The starting design is a 63-residue minibinder against the quinol monooxygenase YgiN from Pseudomonas.

Target sequence: MSIDIVVFFSVSAANRVELGRHFSELAAHTLNEPGCQRFEVYEQSPEAGGFALVERWQDDSAISDHMGMPYTEHFIANAKHLIEHSEVHRLTSLTRD

Starting binder: SLAELFRRAVVDGELTKEELMAEARRQGYSPERVQYLYDILDFAQQGFPPAVAKKLREIEAAE

Structure prediction before any mutation:
Amino acid sequence: MSIDIVVFFSVSAANRVELGRHFSELAAHTLNEPGCQRFEVYEQSPEAGGFALVERWQDDSAISDHMGMPYTEHFIANAKHLIEHSEVHRLTSLTRD
Amino acid sequence: SLAELFRRAVVDGELTKEELMAEARRQGYSPERVQYLYDILDFAQQGFPPAVAKKLREIEAAE
């Protein structure tokens, strides 16, 4: 059963471009993972100053594999400090079955 | 061990980040390595806790 995840990130205006570059690089690698069904990065309005990450994974094993990838760990090491706050939401579809 | 310190700080909440860093330094671990692994484990705990157990096993095996 696939797993839907939405993550909201806040970031300062000064760090937005740099964090966005890190997200783009992460997404480019992540989309090649067999267990990744969706991995899209959205930028909120400039005044809101944040990003949204919309993900879908085949199962928990796919997420575990992703968390262990070198490029994922690289992202955490080099971009996590740019993130002011994050909110992770694991979702269940109300309409899709 | 370093894996045990991380478990106490990240999973069990027995140590703050500050206490973890201080104890790891006293035990001779590289501050840079500890910070790197802490960021990974902390990020995983917030978003997907099962990955923390996997990473701790890897850290333990590398020691």

The binder docks through helices 3 and 4 and the loop between them. On helix 3, Y36, I40 and F43 lie along the target helix bearing E73, I76, A77 and K80, while the binder's D39 and D42 form salt bridges with that lysine. The binder's loop sets F48 against target D60, I63 and S64. From helix 4, A51 meets target M67, and K54 and K55 pair with target D65 and E73, respectively. All structures and binding changes here are computed, not measured, and reflect how a structure prediction model judges each interface.

## Step 1: Position 48

The first mutation is F to M at position 48, whose ring rests on target D60, I63 and S64. Predicted affinity is much lower, and the model cannot place the binder reliably. A flexible methionine probably substitutes poorly for the flat, rigid ring.

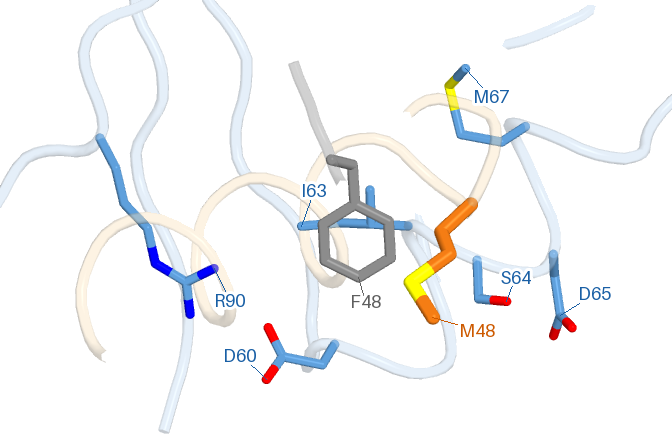
F to M at position 48, overlaid on the earlier pose, with the old side chain gray, the new one orange and target residues, including D60, I63 and S64, blue. Dashes in these pictures mark polar contacts in a single prediction; a bond that most other predictions lack is treated as absent in the text.

## Step 2: Position 54

Again from the starting design, K to Y at position 54 replaces the salt-bridge partner of target D65. This is expected to hurt badly. No dependable docking emerges, plausibly because neutral tyrosine cannot balance the aspartate's charge.

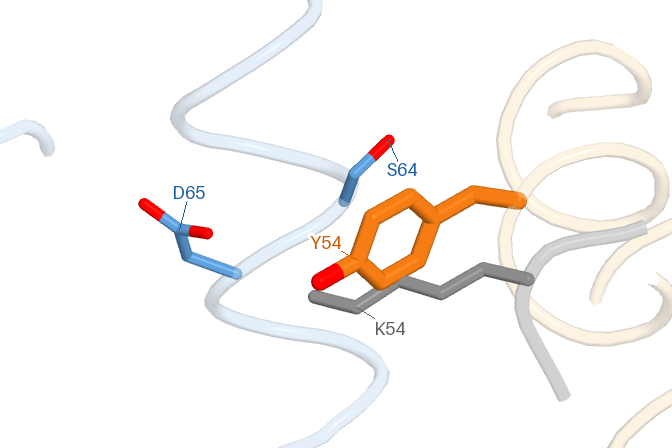
K to Y at position 54, with target S64 and D65.

## Step 3: Positions 16 and 54

This step combines T to S at position 16, a loop site without stable target contact, and K to R at position 54, opposite target D65. Predicted affinity is higher, and both mutations enter the best design so far.

R54 keeps the salt bridge and also leans on target S64, while binder F48 trades target D60 and S64 for I5 and M67. S16 still has no lasting contact. Arginine's broad, charged tip is the likelier cause, though the mutations are not tested separately.

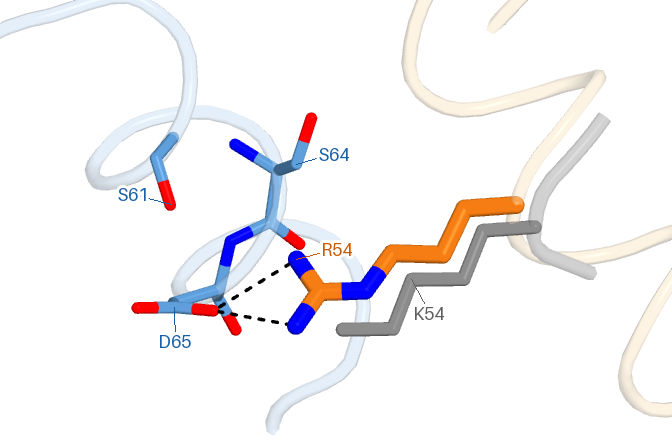
K to R at position 54, with target S61, S64 and D65.

## Step 4: Positions 36 and 54

Y to W at position 36 comes with R to K at position 54. The tyrosine hydrogen-bonds to target E73 and touches A77; the arginine engages target S64 and D65. The pair is expected to hurt greatly, and the binder's placement becomes uncertain. Since lysine serves in the starting design, suspicion falls on tryptophan, which is bulkier and lacks the hydroxyl, but its effect is not isolated.

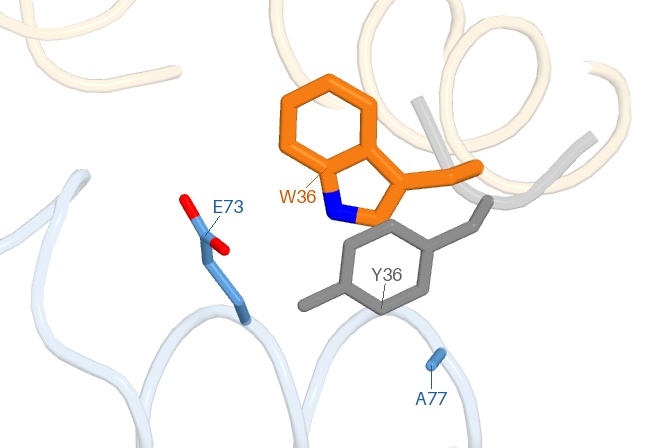
Y to W at position 36, overlaid on the earlier pose, with target E73 and A77.

## Step 5: Position 40

Binder I40 lies against target E73 and I76. With I to Y at position 40, predicted affinity is lower than for the best design so far. The model settles on no clear binding arrangement; perhaps the long aromatic side chain cannot fit so near the target helix.

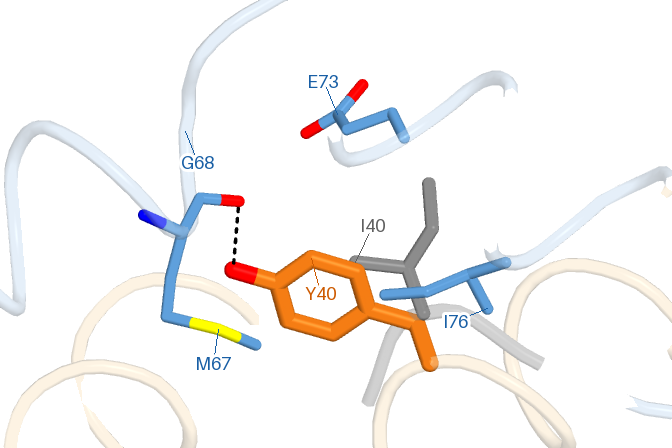
I to Y at position 40, with target M67, G68, E73 and I76.

## Step 6: Position 44

A to Q at position 44 lengthens a helix 3 residue that only grazes target M67. Predicted affinity is about the same, so the mutation is not kept. Glutamine does settle against M67, while binder F48 shifts from target I5 and M67 back to D60 and S64. These gains and losses may cancel.

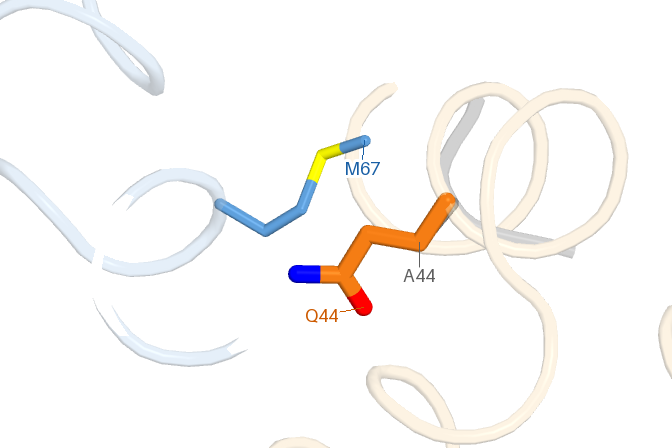
A to Q at position 44, with target M67.

## Step 7: Position 48

In the best design so far, F48 contacts target I5, I63 and M67. The mutation F to W at position 48 is expected to hurt severely, and it yields no trustworthy complex. Taken with methionine, this suggests that the site selects for phenylalanine's size and shape, beyond simply wanting something hydrophobic or aromatic.

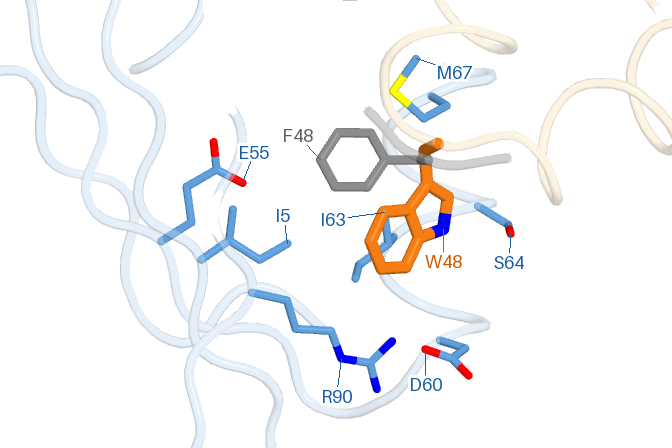
F to W at position 48, with target residues including I5, I63 and M67.

## Step 8: Position 47

G to I at position 47 adds a side chain at the end of helix 3, where glycine just brushes target V88. The mutation is expected to help, and this variant becomes the best design so far.

I47 reaches F9 on a target strand. Binder Q46 gains a hydrogen bond to target S86, and binder F48 exchanges target I5 and M67 for D60. Isoleucine probably covers hydrophobic surface that glycine leaves open, and it may also steady the helix.

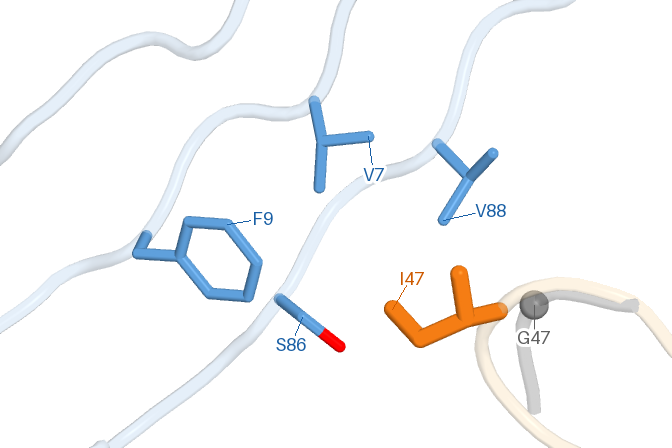
G to I at position 47, with target V7, F9, S86 and V88.

## Step 9: Position 45

Q to E at position 45 puts a negative charge on a helix 3 residue with no consistent target partner. Predicted affinity is essentially unchanged, and glutamine stays. The glutamate finds no partner either, which probably explains why its charge matters little.

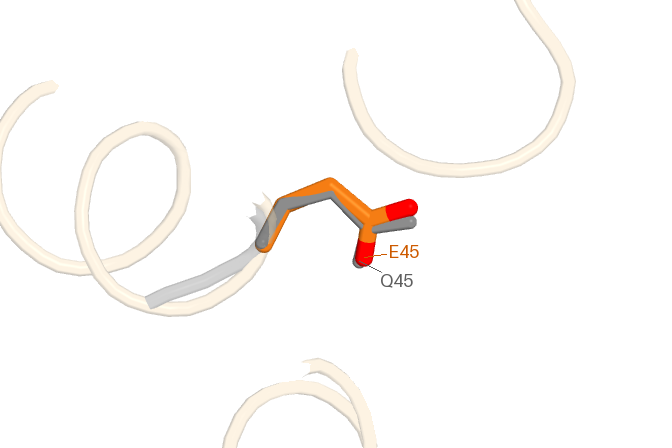
Q to E at position 45, with no target residue near enough to draw.

## Step 10: Positions 43 and 51

Here F to M at position 43 accompanies A to P at position 51. The phenylalanine sits among target F9, M67, I76 and K80, and the alanine touches M67. Predicted affinity is far lower, with no reliable docking. Losing the ring could empty a hydrophobic hollow, and proline could distort helix 4, but this step cannot separate the two.

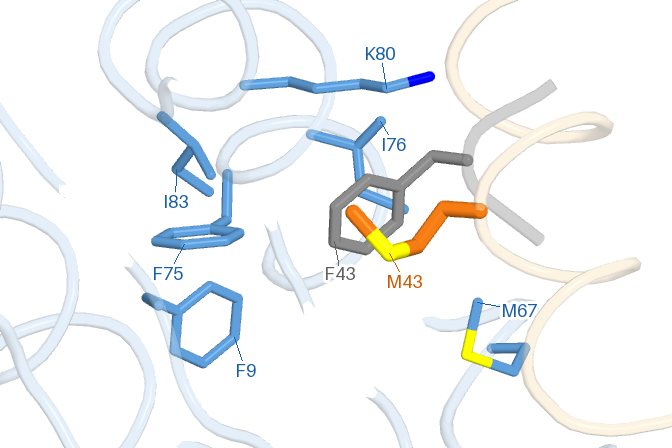
F to M at position 43, with target residues including F9, M67, I76 and K80.

## Step 11: Position 43

F to L at position 43 places a branched aliphatic group where the ring meets target F9, M67, I76 and K80. It is expected to hurt a great deal. Leucine holds on to I76 and K80 but loses F9 and M67, so it seems too short to span the site.

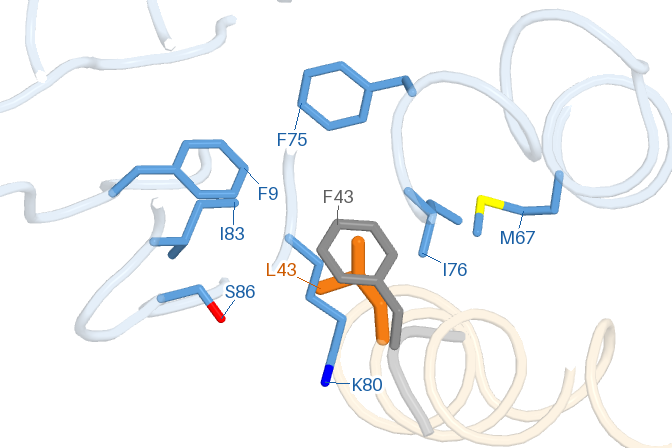
F to L at position 43, with target residues including F9, M67, I76 and K80.

## Step 12: Position 43

F to Q at position 43 offers those same target neighbors an amide in place of the ring. Predicted affinity is again much lower. The model finds no convincing complex, likely because burying a polar group in mostly nonpolar surroundings is costly and the ring's packing is gone.

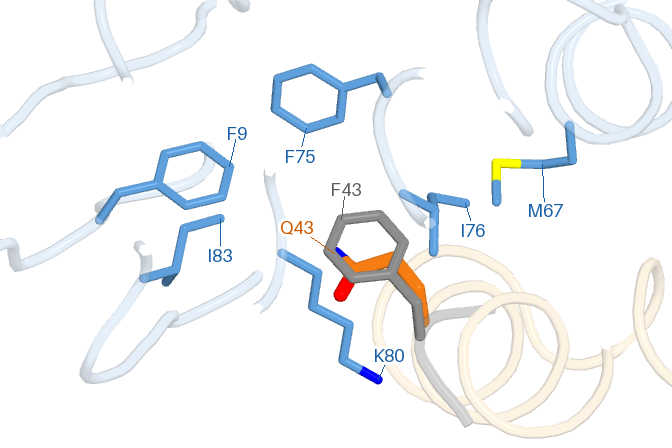
F to Q at position 43, with target residues including F9, M67, I76 and K80.

## Step 13: Position 51

Now A to P at position 51 is made alone, at the alanine beside target M67. Even by itself it is expected to hurt sharply, leaving the binder without a well-defined placement. Proline adds a ring and removes the backbone amide hydrogen, so it may crowd the target or disturb helix 4.

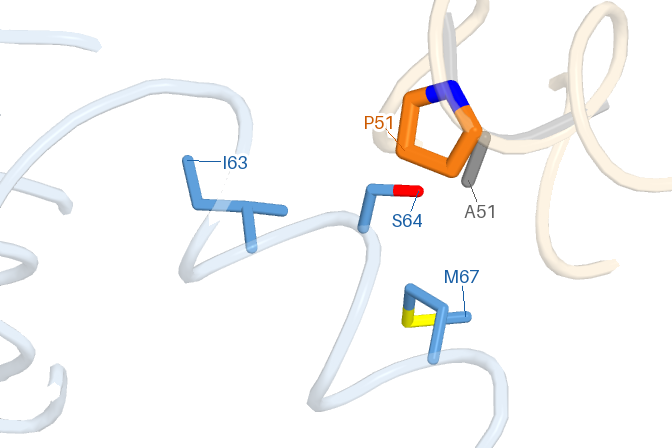
A to P at position 51, with target I63, S64 and M67.

## Step 14: Position 51

A to V at position 51 enlarges the side chain facing target M67. Predicted affinity comes out far lower, and the docking is again uncertain. With valine and proline behaving alike, the simplest inference is that the chains approach too closely here for much more than a methyl group.

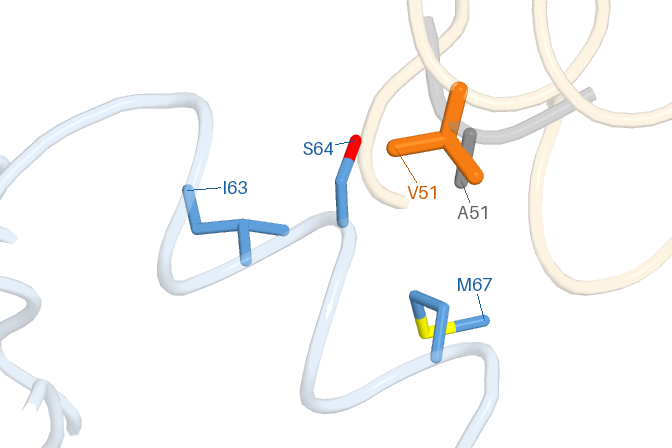
A to V at position 51, with target I63, S64 and M67.

## Step 15: Positions 40 and 43

I to R at position 40 is paired with F to V at position 43. The isoleucine currently touches target E73, and the phenylalanine spans target F9, M67, I76 and K80. Together they are expected to hurt heavily. No credible complex results, so nothing shows arginine pairing with E73. Loss of the ring could be enough, given the other substitutions at 43, and arginine's own effect remains unknown.

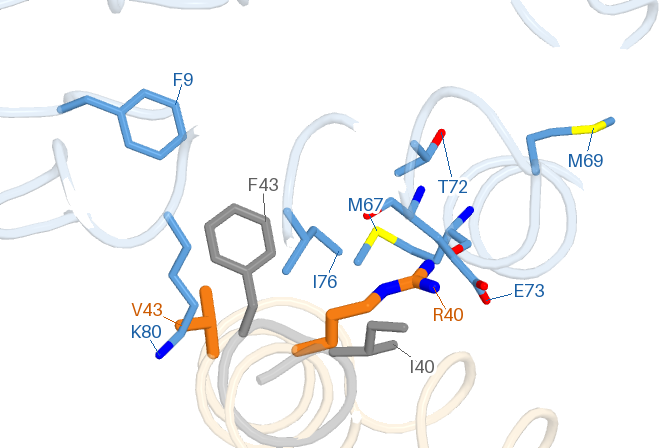
I to R at position 40 and F to V at position 43, overlaid on the earlier pose, with target residues including F9, M67, E73 and I76.

## Step 16: Position 48

The loop's F48 now rests on target D60 and I63. After F to V at position 48, predicted affinity is much lower. Valine retains I63 and picks up target M67, but no longer reaches D60. It presumably fills the space less completely than the phenyl ring does.

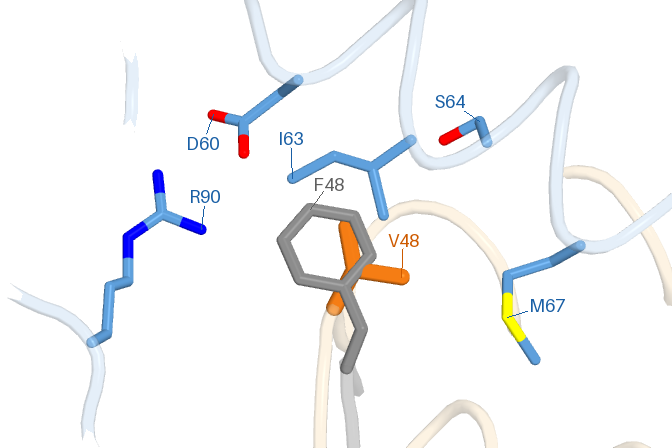
F to V at position 48, with target residues including D60, I63 and M67.

## Step 17: Position 39

D to A at position 39 replaces an aspartate that lies against target K80 and forms a salt bridge with it. This is expected to hurt considerably. Alanine only skims target I76 and K80, and binder D42 also loses its packing against the lysine. The aspartate may both offset K80's charge and hold it in place for neighboring residues.

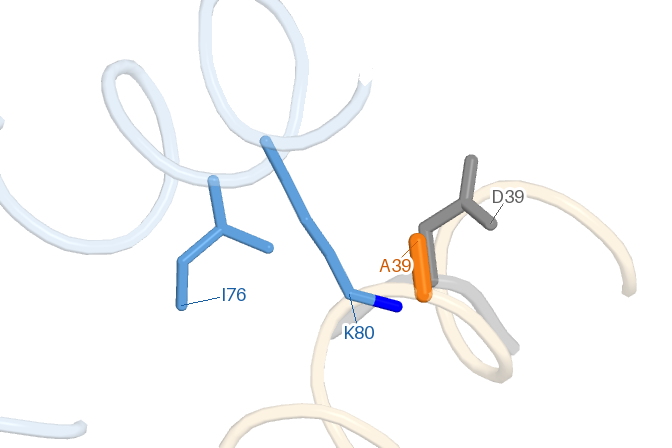
D to A at position 39, with target I76 and K80.

## Step 18: Position 44

A to Q at position 44 returns, now in a binder carrying I47, with the alanine still in faint contact with target M67. Predicted affinity is higher, and the mutation joins the best design so far.

Q44 and I47 both come to rest on M67, and binder F43 adds target F75, although binder Q46 loses its hydrogen bond to target S86. The only sequence difference from step 6 is I47, which suggests that glutamine and isoleucine cooperate in enclosing the methionine. A mutation's value can depend on its neighbors.

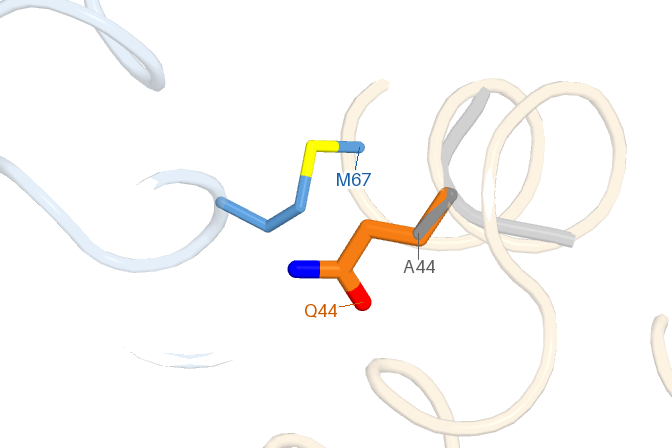
A to Q at position 44, with target M67.

## Step 19: Position 57

R to E at position 57 reverses the charge of a helix 4 residue that has no persistent target contact. Predicted affinity hardly moves, and arginine is retained. Glutamate also stays unengaged, so the position probably lies outside the working interface.

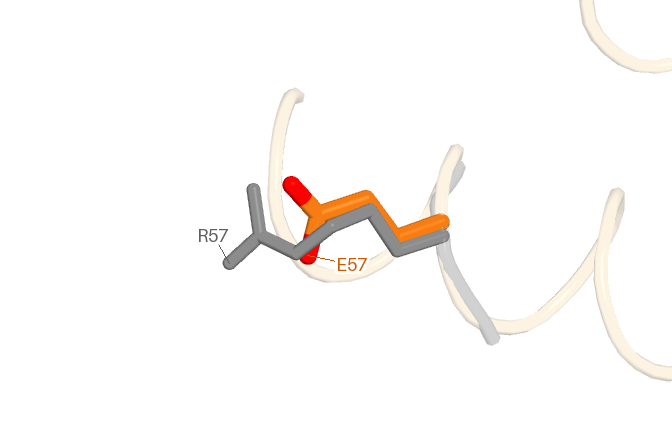
R to E at position 57, with no target residue near enough to draw.

## The resulting design

The best design overall comes from step 18, with predicted affinity far higher than at the start and a confidently modelled interface. It carries T to S at position 16, A to Q at position 44, G to I at position 47 and K to R at position 54.

Final binder: SLAELFRRAVVDGELSKEELMAEARRQGYSPERVQYLYDILDFQQQIFPPAVARKLREIEAAE

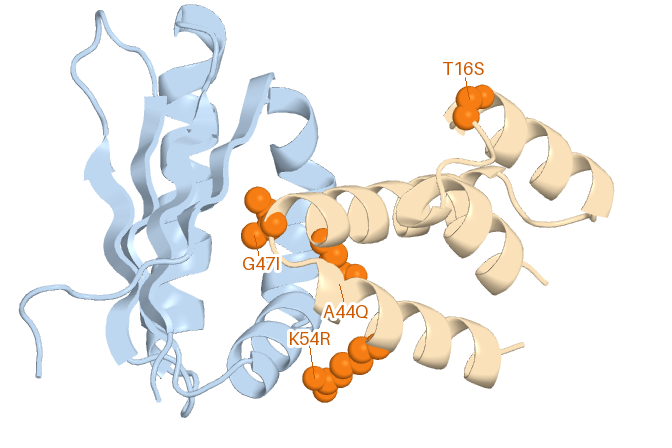
The whole final complex, with the target pale blue, the binder pale orange and side chains that differ from the start as orange spheres.

Against this target, the predictions favor a closely fitted hydrophobic center. Phenylalanine at binder position 43 spans target F9, M67, F75, I76 and K80, and another at 48 covers target D60 and I63. Isoleucine at 47 extends the packing over F9 and M67, and in its company glutamine at 44 is expected to help. Position 51, also against M67, favors a small alanine.

Around this center, the predictions favor complementary charges: aspartate at binder position 39 beside target K80, and a positive residue at 54, probably best arginine, for target D65. Binder D42 and K55 form salt bridges with target K80 and E73, though neither is varied. Binder Y36 and I40 line the target helix, with the tyrosine hydrogen-bonding to E73.

The changes to avoid, by these predictions, are replacing either phenylalanine, enlarging position 51, removing the charge at 39 or 54, and adding aromatic bulk at 40 or, less certainly, 36. Charge changes at 45 and 57, which do not engage the target, are expected to make little difference.